User: The target is a histidine triad nucleotide-binding protein from the Terrabacteria group.

Target sequence: MIARAADAQSAPTHLHRASAPQDRTDGGRVTSTDDVATSGCLFCQIVTGEIPADKVAENDDALAFRDLNPQAPTHVLIIPKVHSPTLPELAAEQPAAAVAVLLMAREVAESEGIVDGYRIAFNNGAGAQQTVFHAHAHVLGGREFTWPPG

Starting minibinder: MELFLPIYSLFEAIVILAKESESPEEGLRLYKKLYEKNGYRNKDGTPRSEKSAEIVKRTFEFLKKRGVFRGDAKKLR

Co-folded model of the target and the binder:
């Protein structure tokens, strides 16, 4: 299966989220009209600028900003501008956006002066302590890291 | 002291802090205590707490509008 050309052809349509906005049925899991699928998402509000962030890098596809309680001298979060609940789901549904997150991690490592040693990590699901369900990667650097990772 | 919310990012912890707090003011106070224990400074040496505290305050205001705080559940009752 070559999930390539077919996906790229009609990004918005193939993206239509399968769960095309059920609109305003009052019973939707998405909590449709008064719902806050995106406006209840902290990271979507950072993308729109409604919640401020200490931005490090930004392009059409992704945004990088500093964590509020860093666990390393460099601790930057990188998020896709499109909303997806996890990074693996983003990769399955919108692989170009997932690649953009990884490419921005390299850009951040360069601007932060940590190219010689950094870790990229992401949590998937509540069992891994994910509590904001907007895909994001952590870029950590500026100190020595040990094994095991976490 | 380590953050006992086993969380790699305070942005992730901020939702939990809200759920454990009665109000944005309580949440902000708890955040400031956490930052005093283990916050890193900016690369240029300036403390991140001023900028971060403002961001946290606005984030709690956003979450308050969404009914995330513990007191909001009590108010529902």
């Amino acid at each position: 299966m070559i999930a390539r050309a077919a996906d790229a052809q009609s990004a918005p349509t193939h993206l239509h989220r399968a769960s095309a906005p059920q609109d305003r049925t009052d019973g939707g899991r998405v909590t449709s009209t008064d719902d806050v699928a995106t406006s209840g998402c902290l990271f979507c509000q950072i993308v729109t600028g409604e919640i401020p962030a200490d931005k490090v890098a930004e392009n059409d596809d992704a945004l990088a900003f500093r964590d509020l309680n860093p666990q390393a001298p460099t601790h930057v979060l990188i998020i896709p501008k499109v909303h997806s609940p996890t990074l693996p789901e983003l990769a399955a549904e919108q692989p170009a956006a997932a690649v953009a997150v990884l490419l921005m991690a390299r850009e951040v490592a360069e601007s932060e002066g940590i190219v010689d040693g950094y870790r990229i990590a992401f949590n998937n699901g509540a069992g891994a302590q994910q509590t904001v369900f907007h895909a994001h990667a952590h870029v950590l650097g500026g100190r020595e890291f040990t094994w095991p990772p976490g | 002291m380590e953050l006992f919310l086993p969380i790699y990012s305070l942005f992730e912890a901020i939702v939990i802090l809200a759920k454990e707090s009665e109000s944005p003011e309580e949440g902000l106070r708890l955040y400031k205590k956490l930052y005093e224990k283990n916050g890193y400074r900016n690369k240029d040496g300036t403390p991140r707490s001023e900028k971060s505290a403002e961001i946290v305050k606005r984030t709690f205001e956003f979450l308050k509008k969404r009914g995330v705080f513990r007191g909001d559940a009590k108010k529902l009752r």

Expert: Every structure and effect here is computed rather than measured, by comparing predicted interfaces.

User: Round 1 is L10A, in the binder's first helix. What does the leucine touch, and what happens?

Expert: Its contacts are unknown, because the starting binder has no reliable predicted placement. With alanine the modelled interface improves, and this becomes the parent sequence. A10 hydrogen-bonds through its backbone to target D67 and rests against L68 and N69. A small side chain probably lets the helix come close enough to make that bond.

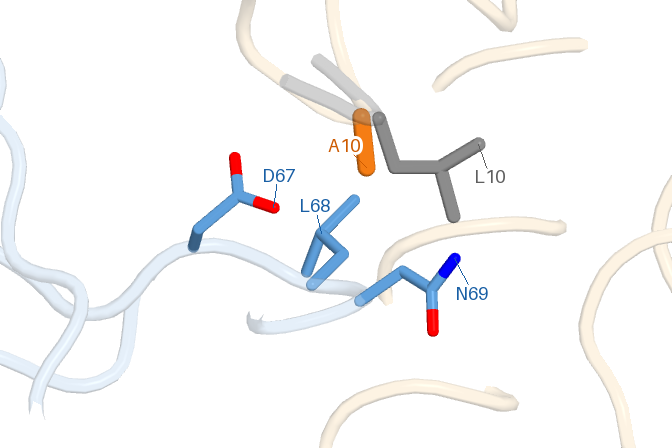
L10A beside target D67, L68 and N69, with the old side chain gray, the new one orange and target residues blue. In every panel, a dashed line is a polar contact in that particular model; the text goes by what most predictions agree on, which may be fewer bonds.

User: What does Y40L/I55K/R66K do in round 2?

Expert: Binder Y40 lies along target P70 to P73, I55 against P52, A53 and L68, and R66 against G40. The variant comes out behind in the prediction, with no dependable pose. Burying lysine's charge in a nonpolar patch could be costly, but the substitutions cannot be separated.

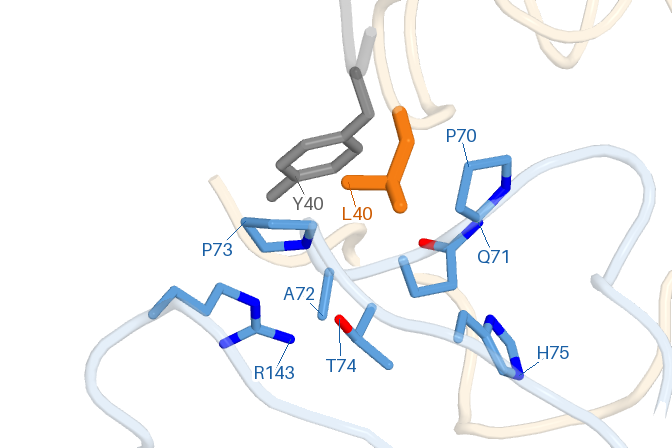
Y40L near target P70 to P73, with the variant laid onto the earlier pose.

User: Round 3 tries F11R/Y31S/N38M/S52F. How does it fare?

Expert: Binder F11 fills a hydrophobic pocket formed by target L42, F43, I46, F65, L68 and L77. Y31 grazes the target's L68 and N69, N38 hydrogen-bonds to its N69 and P70, and S52 to its L68 backbone. The predicted loss is large, and no reliable placement remains. Arginine in that oily pocket is a plausible culprit, though polar contacts are disturbed too.

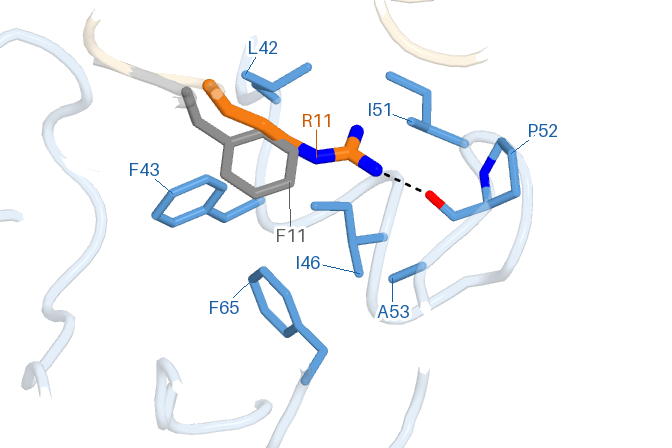
F11R among target L42, F43, I46 and F65.

User: And F11L/R48I in round 4?

Expert: F11 occupies that pocket, while binder R48 touches target P70, bonds to the P73 backbone and sits near the like-charged target R66. The modelled interface deteriorates. The pose shifts, L11 reaches only target F43, F65 and L68, and I48 makes only faint contact. Leucine may be too small for the pocket, although the lost arginine bond could also matter.

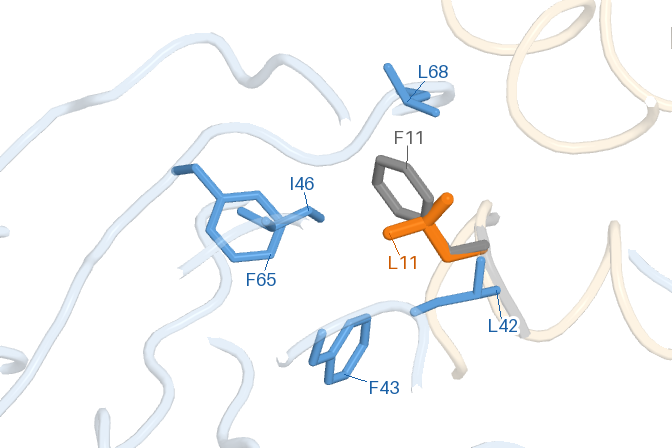
F11L near target F43, F65 and L68, with the old binder laid onto the new pose.

User: Round 5 is L3K/F11Y. What follows?

Expert: Binder L3 has no lasting contact, and F11 is the pocket residue. This variant is more likely to bind, by the model, and becomes the parent sequence. Y11 touches the same pocket residues, so tyrosine appears to fit, while K3 stays free. Some contacts elsewhere disappear, and the contacts do not explain the gain.

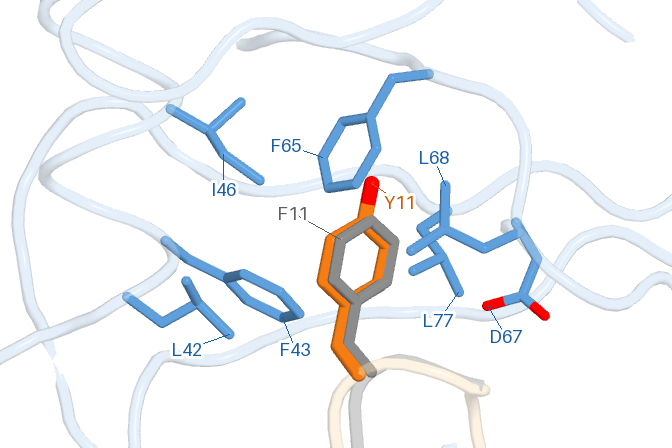
F11Y among target L42, F43, I46, F65, L68 and L77.

User: What about Y11E/R48K/R66K in round 6?

Expert: Binder Y11 fills the pocket, R48 now only brushes target L68, and R66 meets target G40. The result is a predicted loss. In a shifted pose, E11 covers less of the pocket and brings its negative charge near target D67. That likely outweighs the new contacts, including binder K66's bond to the target S39 backbone.

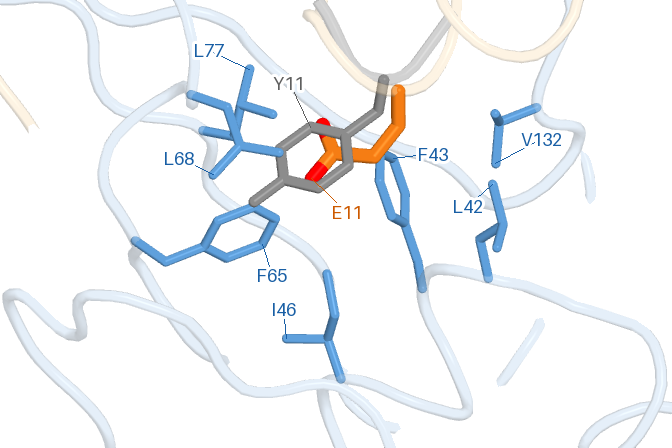
Y11E near target L42, F43, F65 and L68.

User: Round 7 brings L5S/I7W/L34F/R66Q. How does it compare?

Expert: Binder L5 grazes target G150, and I7 touches H138, L140 and G150 while bonding through its backbone to N123. Binder L34 has no stable contact, and R66 meets target G40. The variant comes out ahead in the prediction and is the new parent sequence. W7 lies against target A121 and P149, with backbone bonds to both N123 and H138. Its broad ring may anchor this loop, since the other new residues make little contact, but it is not tested alone.

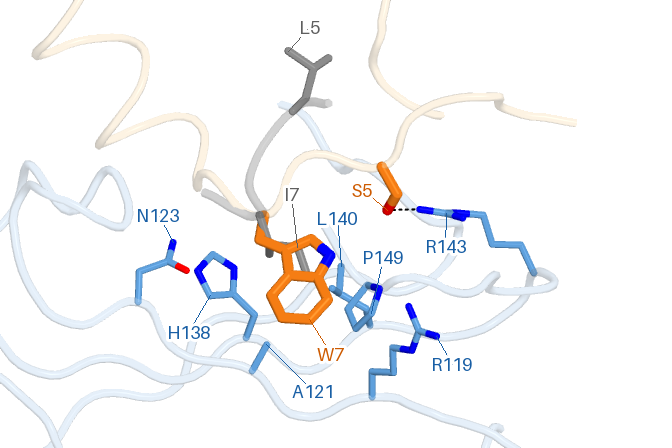
I7W and L5S near target A121, N123, H138 and P149.

User: In round 8, what comes of Y11Q/V15A/E36P/F62Y?

Expert: Besides Y11 in the pocket, binder V15 touches target T131, E36 skims N69, and F62 covers G40, C41, L42, Q45 and I51. The model makes this variant less likely to bind. Q11 fills less of the pocket, A15 loses its contact, and Y62 leaves target G40 to L42. Reduced nonpolar burial is a likely cause, and P36 may strain the binder's second helix.

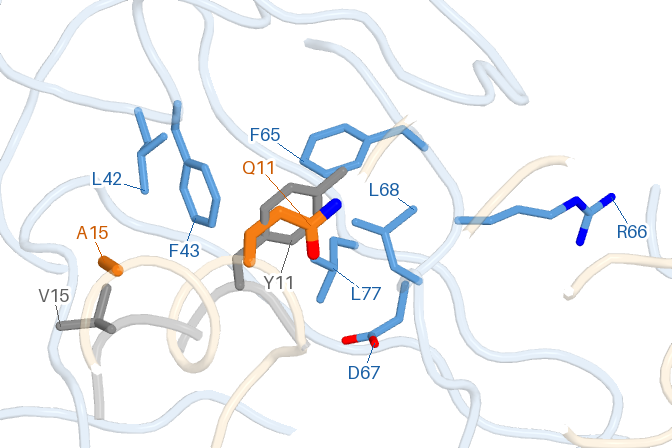
Y11Q and V15A, with target F43, F65, L68 and L77 drawn.

User: Round 9 is S9V/Y35I/S52H/I55F. What is the effect?

Expert: Binder S9 touches target L77, Y35 bonds through its backbone to N69, S52 grazes L68, and I55 sits against P52 and L68. The modelled interface deteriorates sharply, leaving no trustworthy pose. Larger side chains at binder positions 52 and 55 may crowd target L68, but without a pose that is a guess.

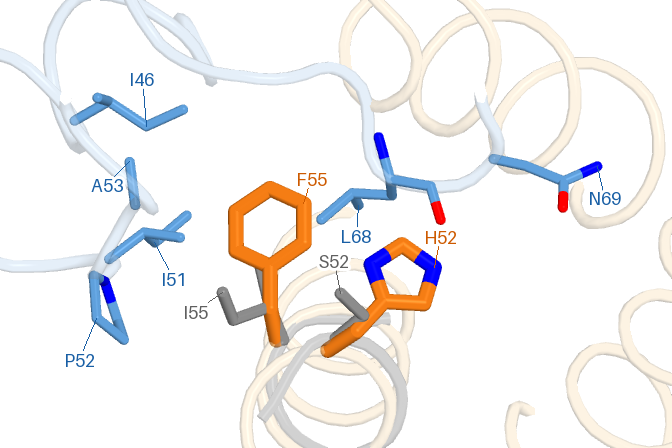
I55F and S52H near target P52, A53 and L68, with the variant laid onto the earlier pose.

User: How does I14M/E36T/R58W do in round 10?

Expert: Binder I14 and E36 lightly touch target L68 and N69 respectively, and R58 lies against P52. It falls behind in the prediction. M14 still only grazes the target, T36 loses touch, and W58 finds no partner beyond P52. Binder Y40's backbone bond to target P70 also goes, which may contribute, though no clear cause emerges.

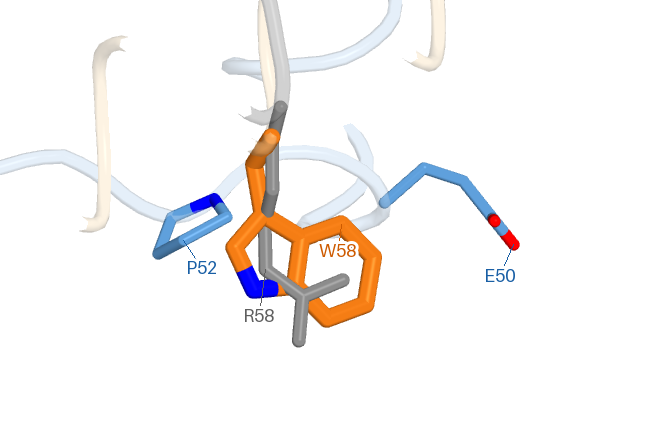
R58W beside target E50 and P52.

User: What happens with A10I/S52D/R58Y in round 11?

Expert: Binder A10 sits close against target D67 to N69, S52 brushes L68, and R58 touches P52. A large predicted loss follows. I10 keeps the backbone bond and now also presses on target D67, D52 meets the nonpolar L68, and Y58 stays on P52. Crowding at position 10 would fit round 1, though the aspartate could also be costly.

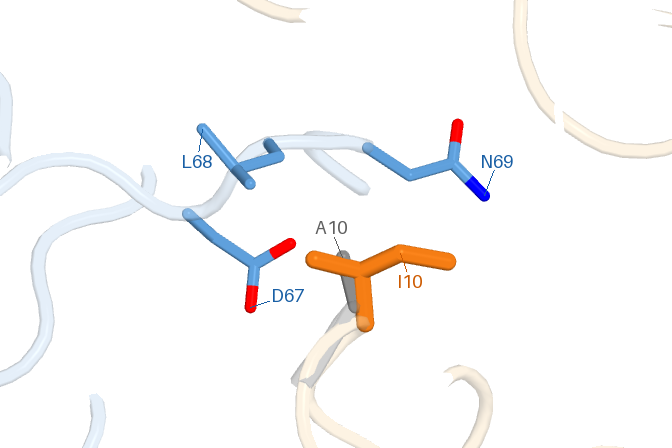
A10I against target D67, L68 and N69.

User: And I14P/N38S/F62W in round 12?

Expert: Binder I14 skims target L68, N38 skims N69 to Q71, and F62 covers the patch around L42 and I51. By the model, the variant is far less likely to bind. W62 keeps that patch and adds target S39, while S38 remains in light contact. P14 meets target L68, but proline may distort the first helix, whose V15 and E12 backbone lose their hold on target T131.

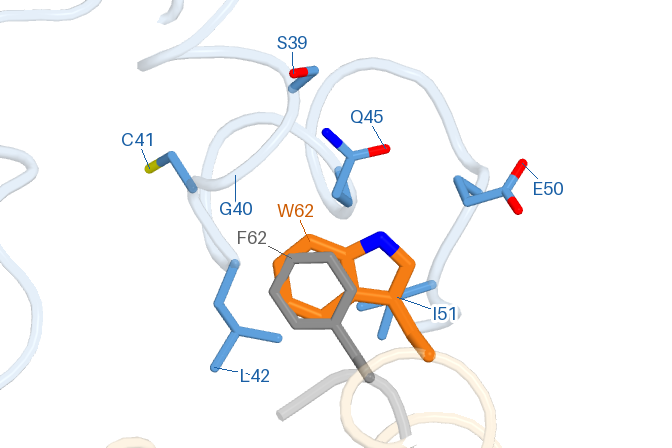
F62W near target S39 to L42, Q45 and I51.

User: Round 13 tries A10V/E36L/G39A. What changes?

Expert: Binder A10 adjoins target D67 to N69, while E36 grazes N69 and G39 grazes N69 to Q71. The prediction puts this far behind. V10 presses on target D67 as isoleucine does, L36 has no stable contact, and A39 meets N69. Crowding again seems likely, and replacing glycine may also strain the binder loop.

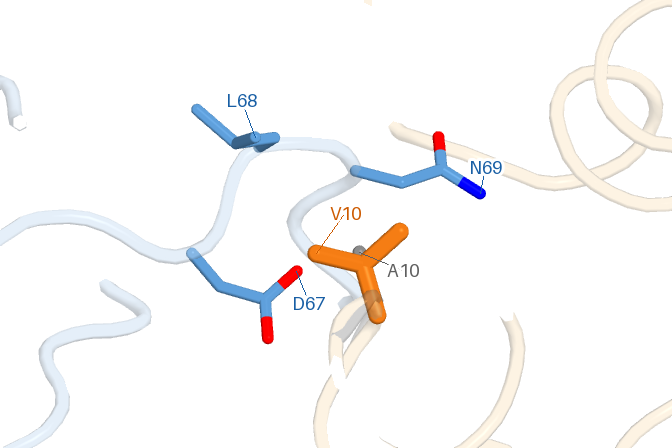
A10V against target D67, L68 and N69.

User: What of Y8S/E36L/N38H/F62L in round 14?

Expert: Binder Y8 hydrogen-bonds to target Q129, E36 and N38 lightly touch N69, and F62 covers its patch. The modelled interface deteriorates. The pose moves, S8 makes only glancing contacts, and L62 keeps just target Q45 and I51. H38 gains a backbone bond to target Q71, which apparently cannot make up for the lost aromatic contacts.

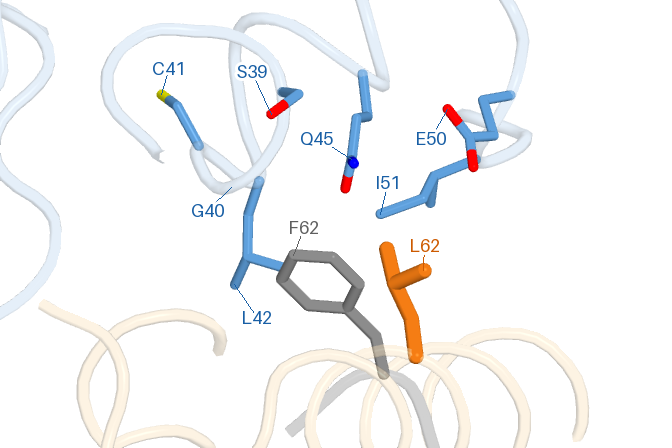
F62L near target G40 to L42, Q45 and I51.

User: Round 15 is E12D/Y35R. How does that go?

Expert: Binder E12 touches target V132 and hydrogen-bonds to T131 and H136, while Y35 bonds through its backbone to N69. The prediction is about level, so the parent sequence stays. The shorter D12 adds bonds to target T131 and the V132 backbone, whereas R35 touches N69 without a bond. Gains and losses may cancel.

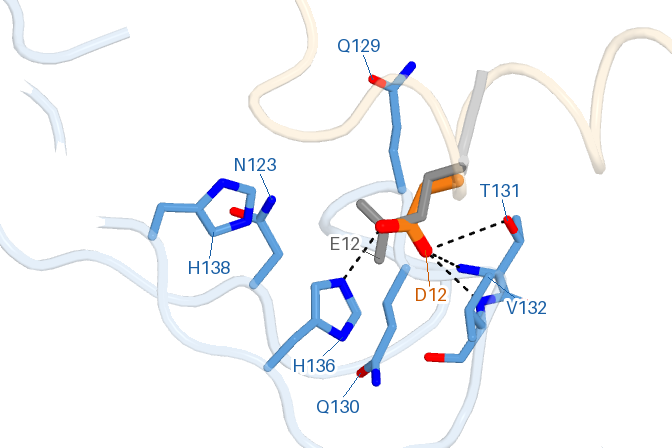
E12D beside target T131, V132 and H136.

User: What does P6G/Y8M/E12D give in round 16?

Expert: Binder P6 grazes target Q71, Y8 bonds to Q129, and E12 holds T131 and H136. It gives a predicted gain and becomes the parent sequence. D12 forms the same network as before, M8 lies against target Q129, and binder K3 gains a backbone bond to that glutamine. G6 may let the loop settle there. Since D12 also appears in a level round, it cannot take the credit alone.

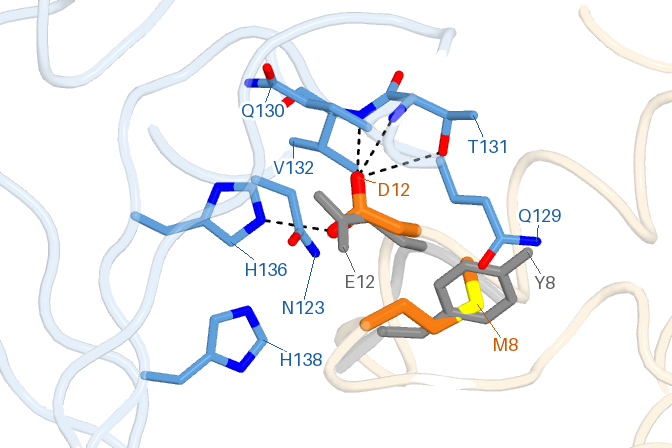
E12D and Y8M near target Q129, T131, V132 and H136.

User: How about A10V/F62A in round 17?

Expert: Binder A10 nestles against target D67 to N69, and F62 spans G40 to L42, Q45 and I51. This pair is less likely to bind, by the model. V10 again presses on target D67, A62 keeps only I51, and binder Y11 loses target L42. One site is probably overfilled and the other underfilled.

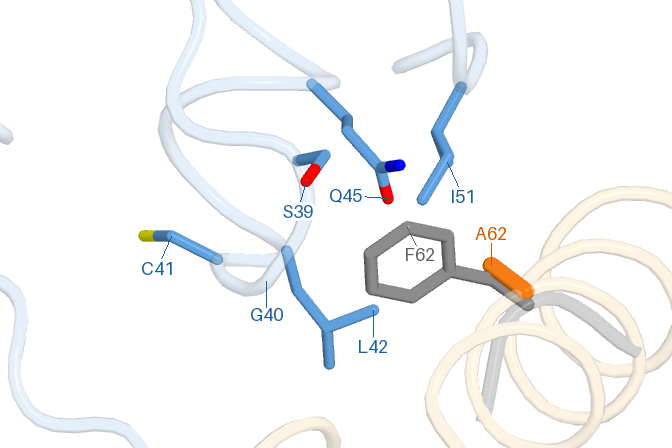
F62A near target G40 to L42, Q45 and I51.

User: Round 18 is K19R/Y31F/Y35R. What is the result?

Expert: Binder K19 has no lasting contact, Y31 brushes target L68 and N69, and Y35 bonds to N69. The modelled interface is essentially unchanged, and the parent sequence is kept. R19 grazes target T131, F31 rests on L68, and R35 touches N69 without the bond. These positions seem fairly tolerant.

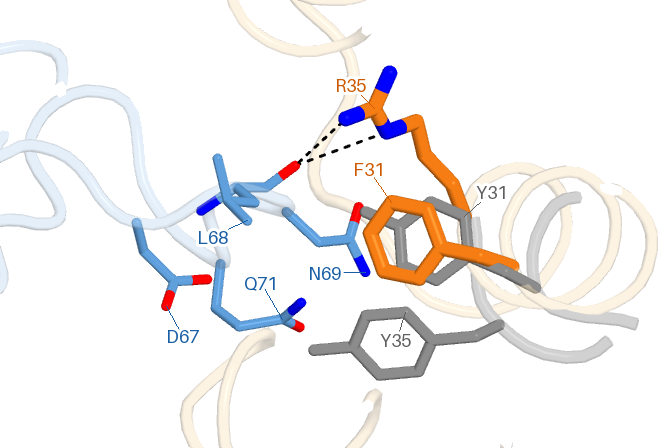
Y35R and Y31F near target L68 and N69.

User: And P24I/Y35R/Y40R in round 19?

Expert: Binder P24 makes no stable contact, and Y35 bonds to target N69. Y40 has a backbone bond with target P70 and touches Q71 to P73 and R143. The modelled interface improves, making this the parent sequence. R35 now hydrogen-bonds to target N69, R40 lies along P70 to P73, and binder N38 gains backbone bonds to N69 and Q71. I24 stays clear. R35 appears in two level rounds, so the tighter grip on this target loop probably depends on its companion substitutions.

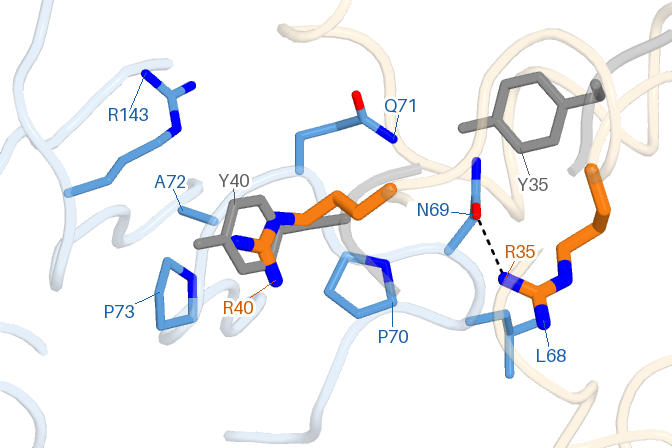
Y40R and Y35R along target N69 to P73.

User: Which design is best overall, and what does this target want?

Expert: The round 19 design leads, far ahead of the start in the prediction and with a confidently modelled interface. It carries L3K/L5S/P6G/I7W/Y8M/L10A/F11Y/E12D/P24I/L34F/Y35R/Y40R/R66Q.

Final sequence: MEKFSGWMSAYDAIVILAKESESIEEGLRLYKKFREKNGRRNKDGTPRSEKSAEIVKRTFEFLKKQGVFRGDAKKLR

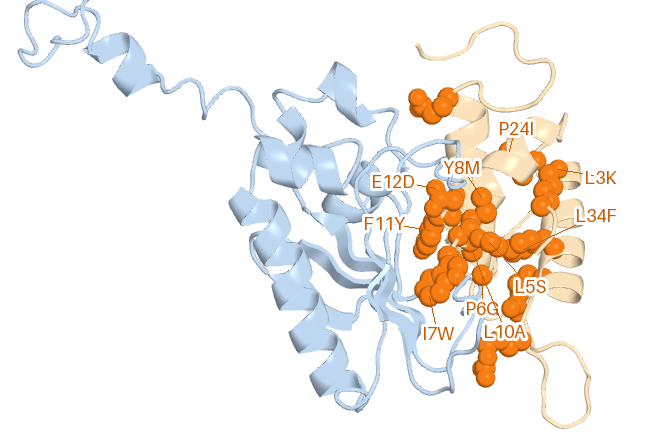
The final complex, with the target pale blue, the binder pale orange and side chains that differ from the start as orange spheres.

The predictions favor a small residue at binder position 10, where alanine bonds through its backbone to target D67. This is the only substitution tested alone, so the other preferences are inferences from combinations. Position 11 suits tyrosine or phenylalanine, filling the target pocket of L42, F43, I46, F65, L68 and L77. Position 12 suits an acidic residue bonding to target T131 and H136.

Around that core, the predictions favor tryptophan at binder position 7, near target A121, L140 and P149, and phenylalanine at 62, over L42 and I51. Binder I55 covers target P52, A53 and L68, while R35, N38 and R40 hold the target loop from N69 to P73.

They disfavor variants with larger side chains at 10, charged or smaller ones at 11, replacements for F62 or I55, or proline within a helix. Extra contacts bring little predicted benefit when they come with likely crowding of the close approach to target D67 to N69.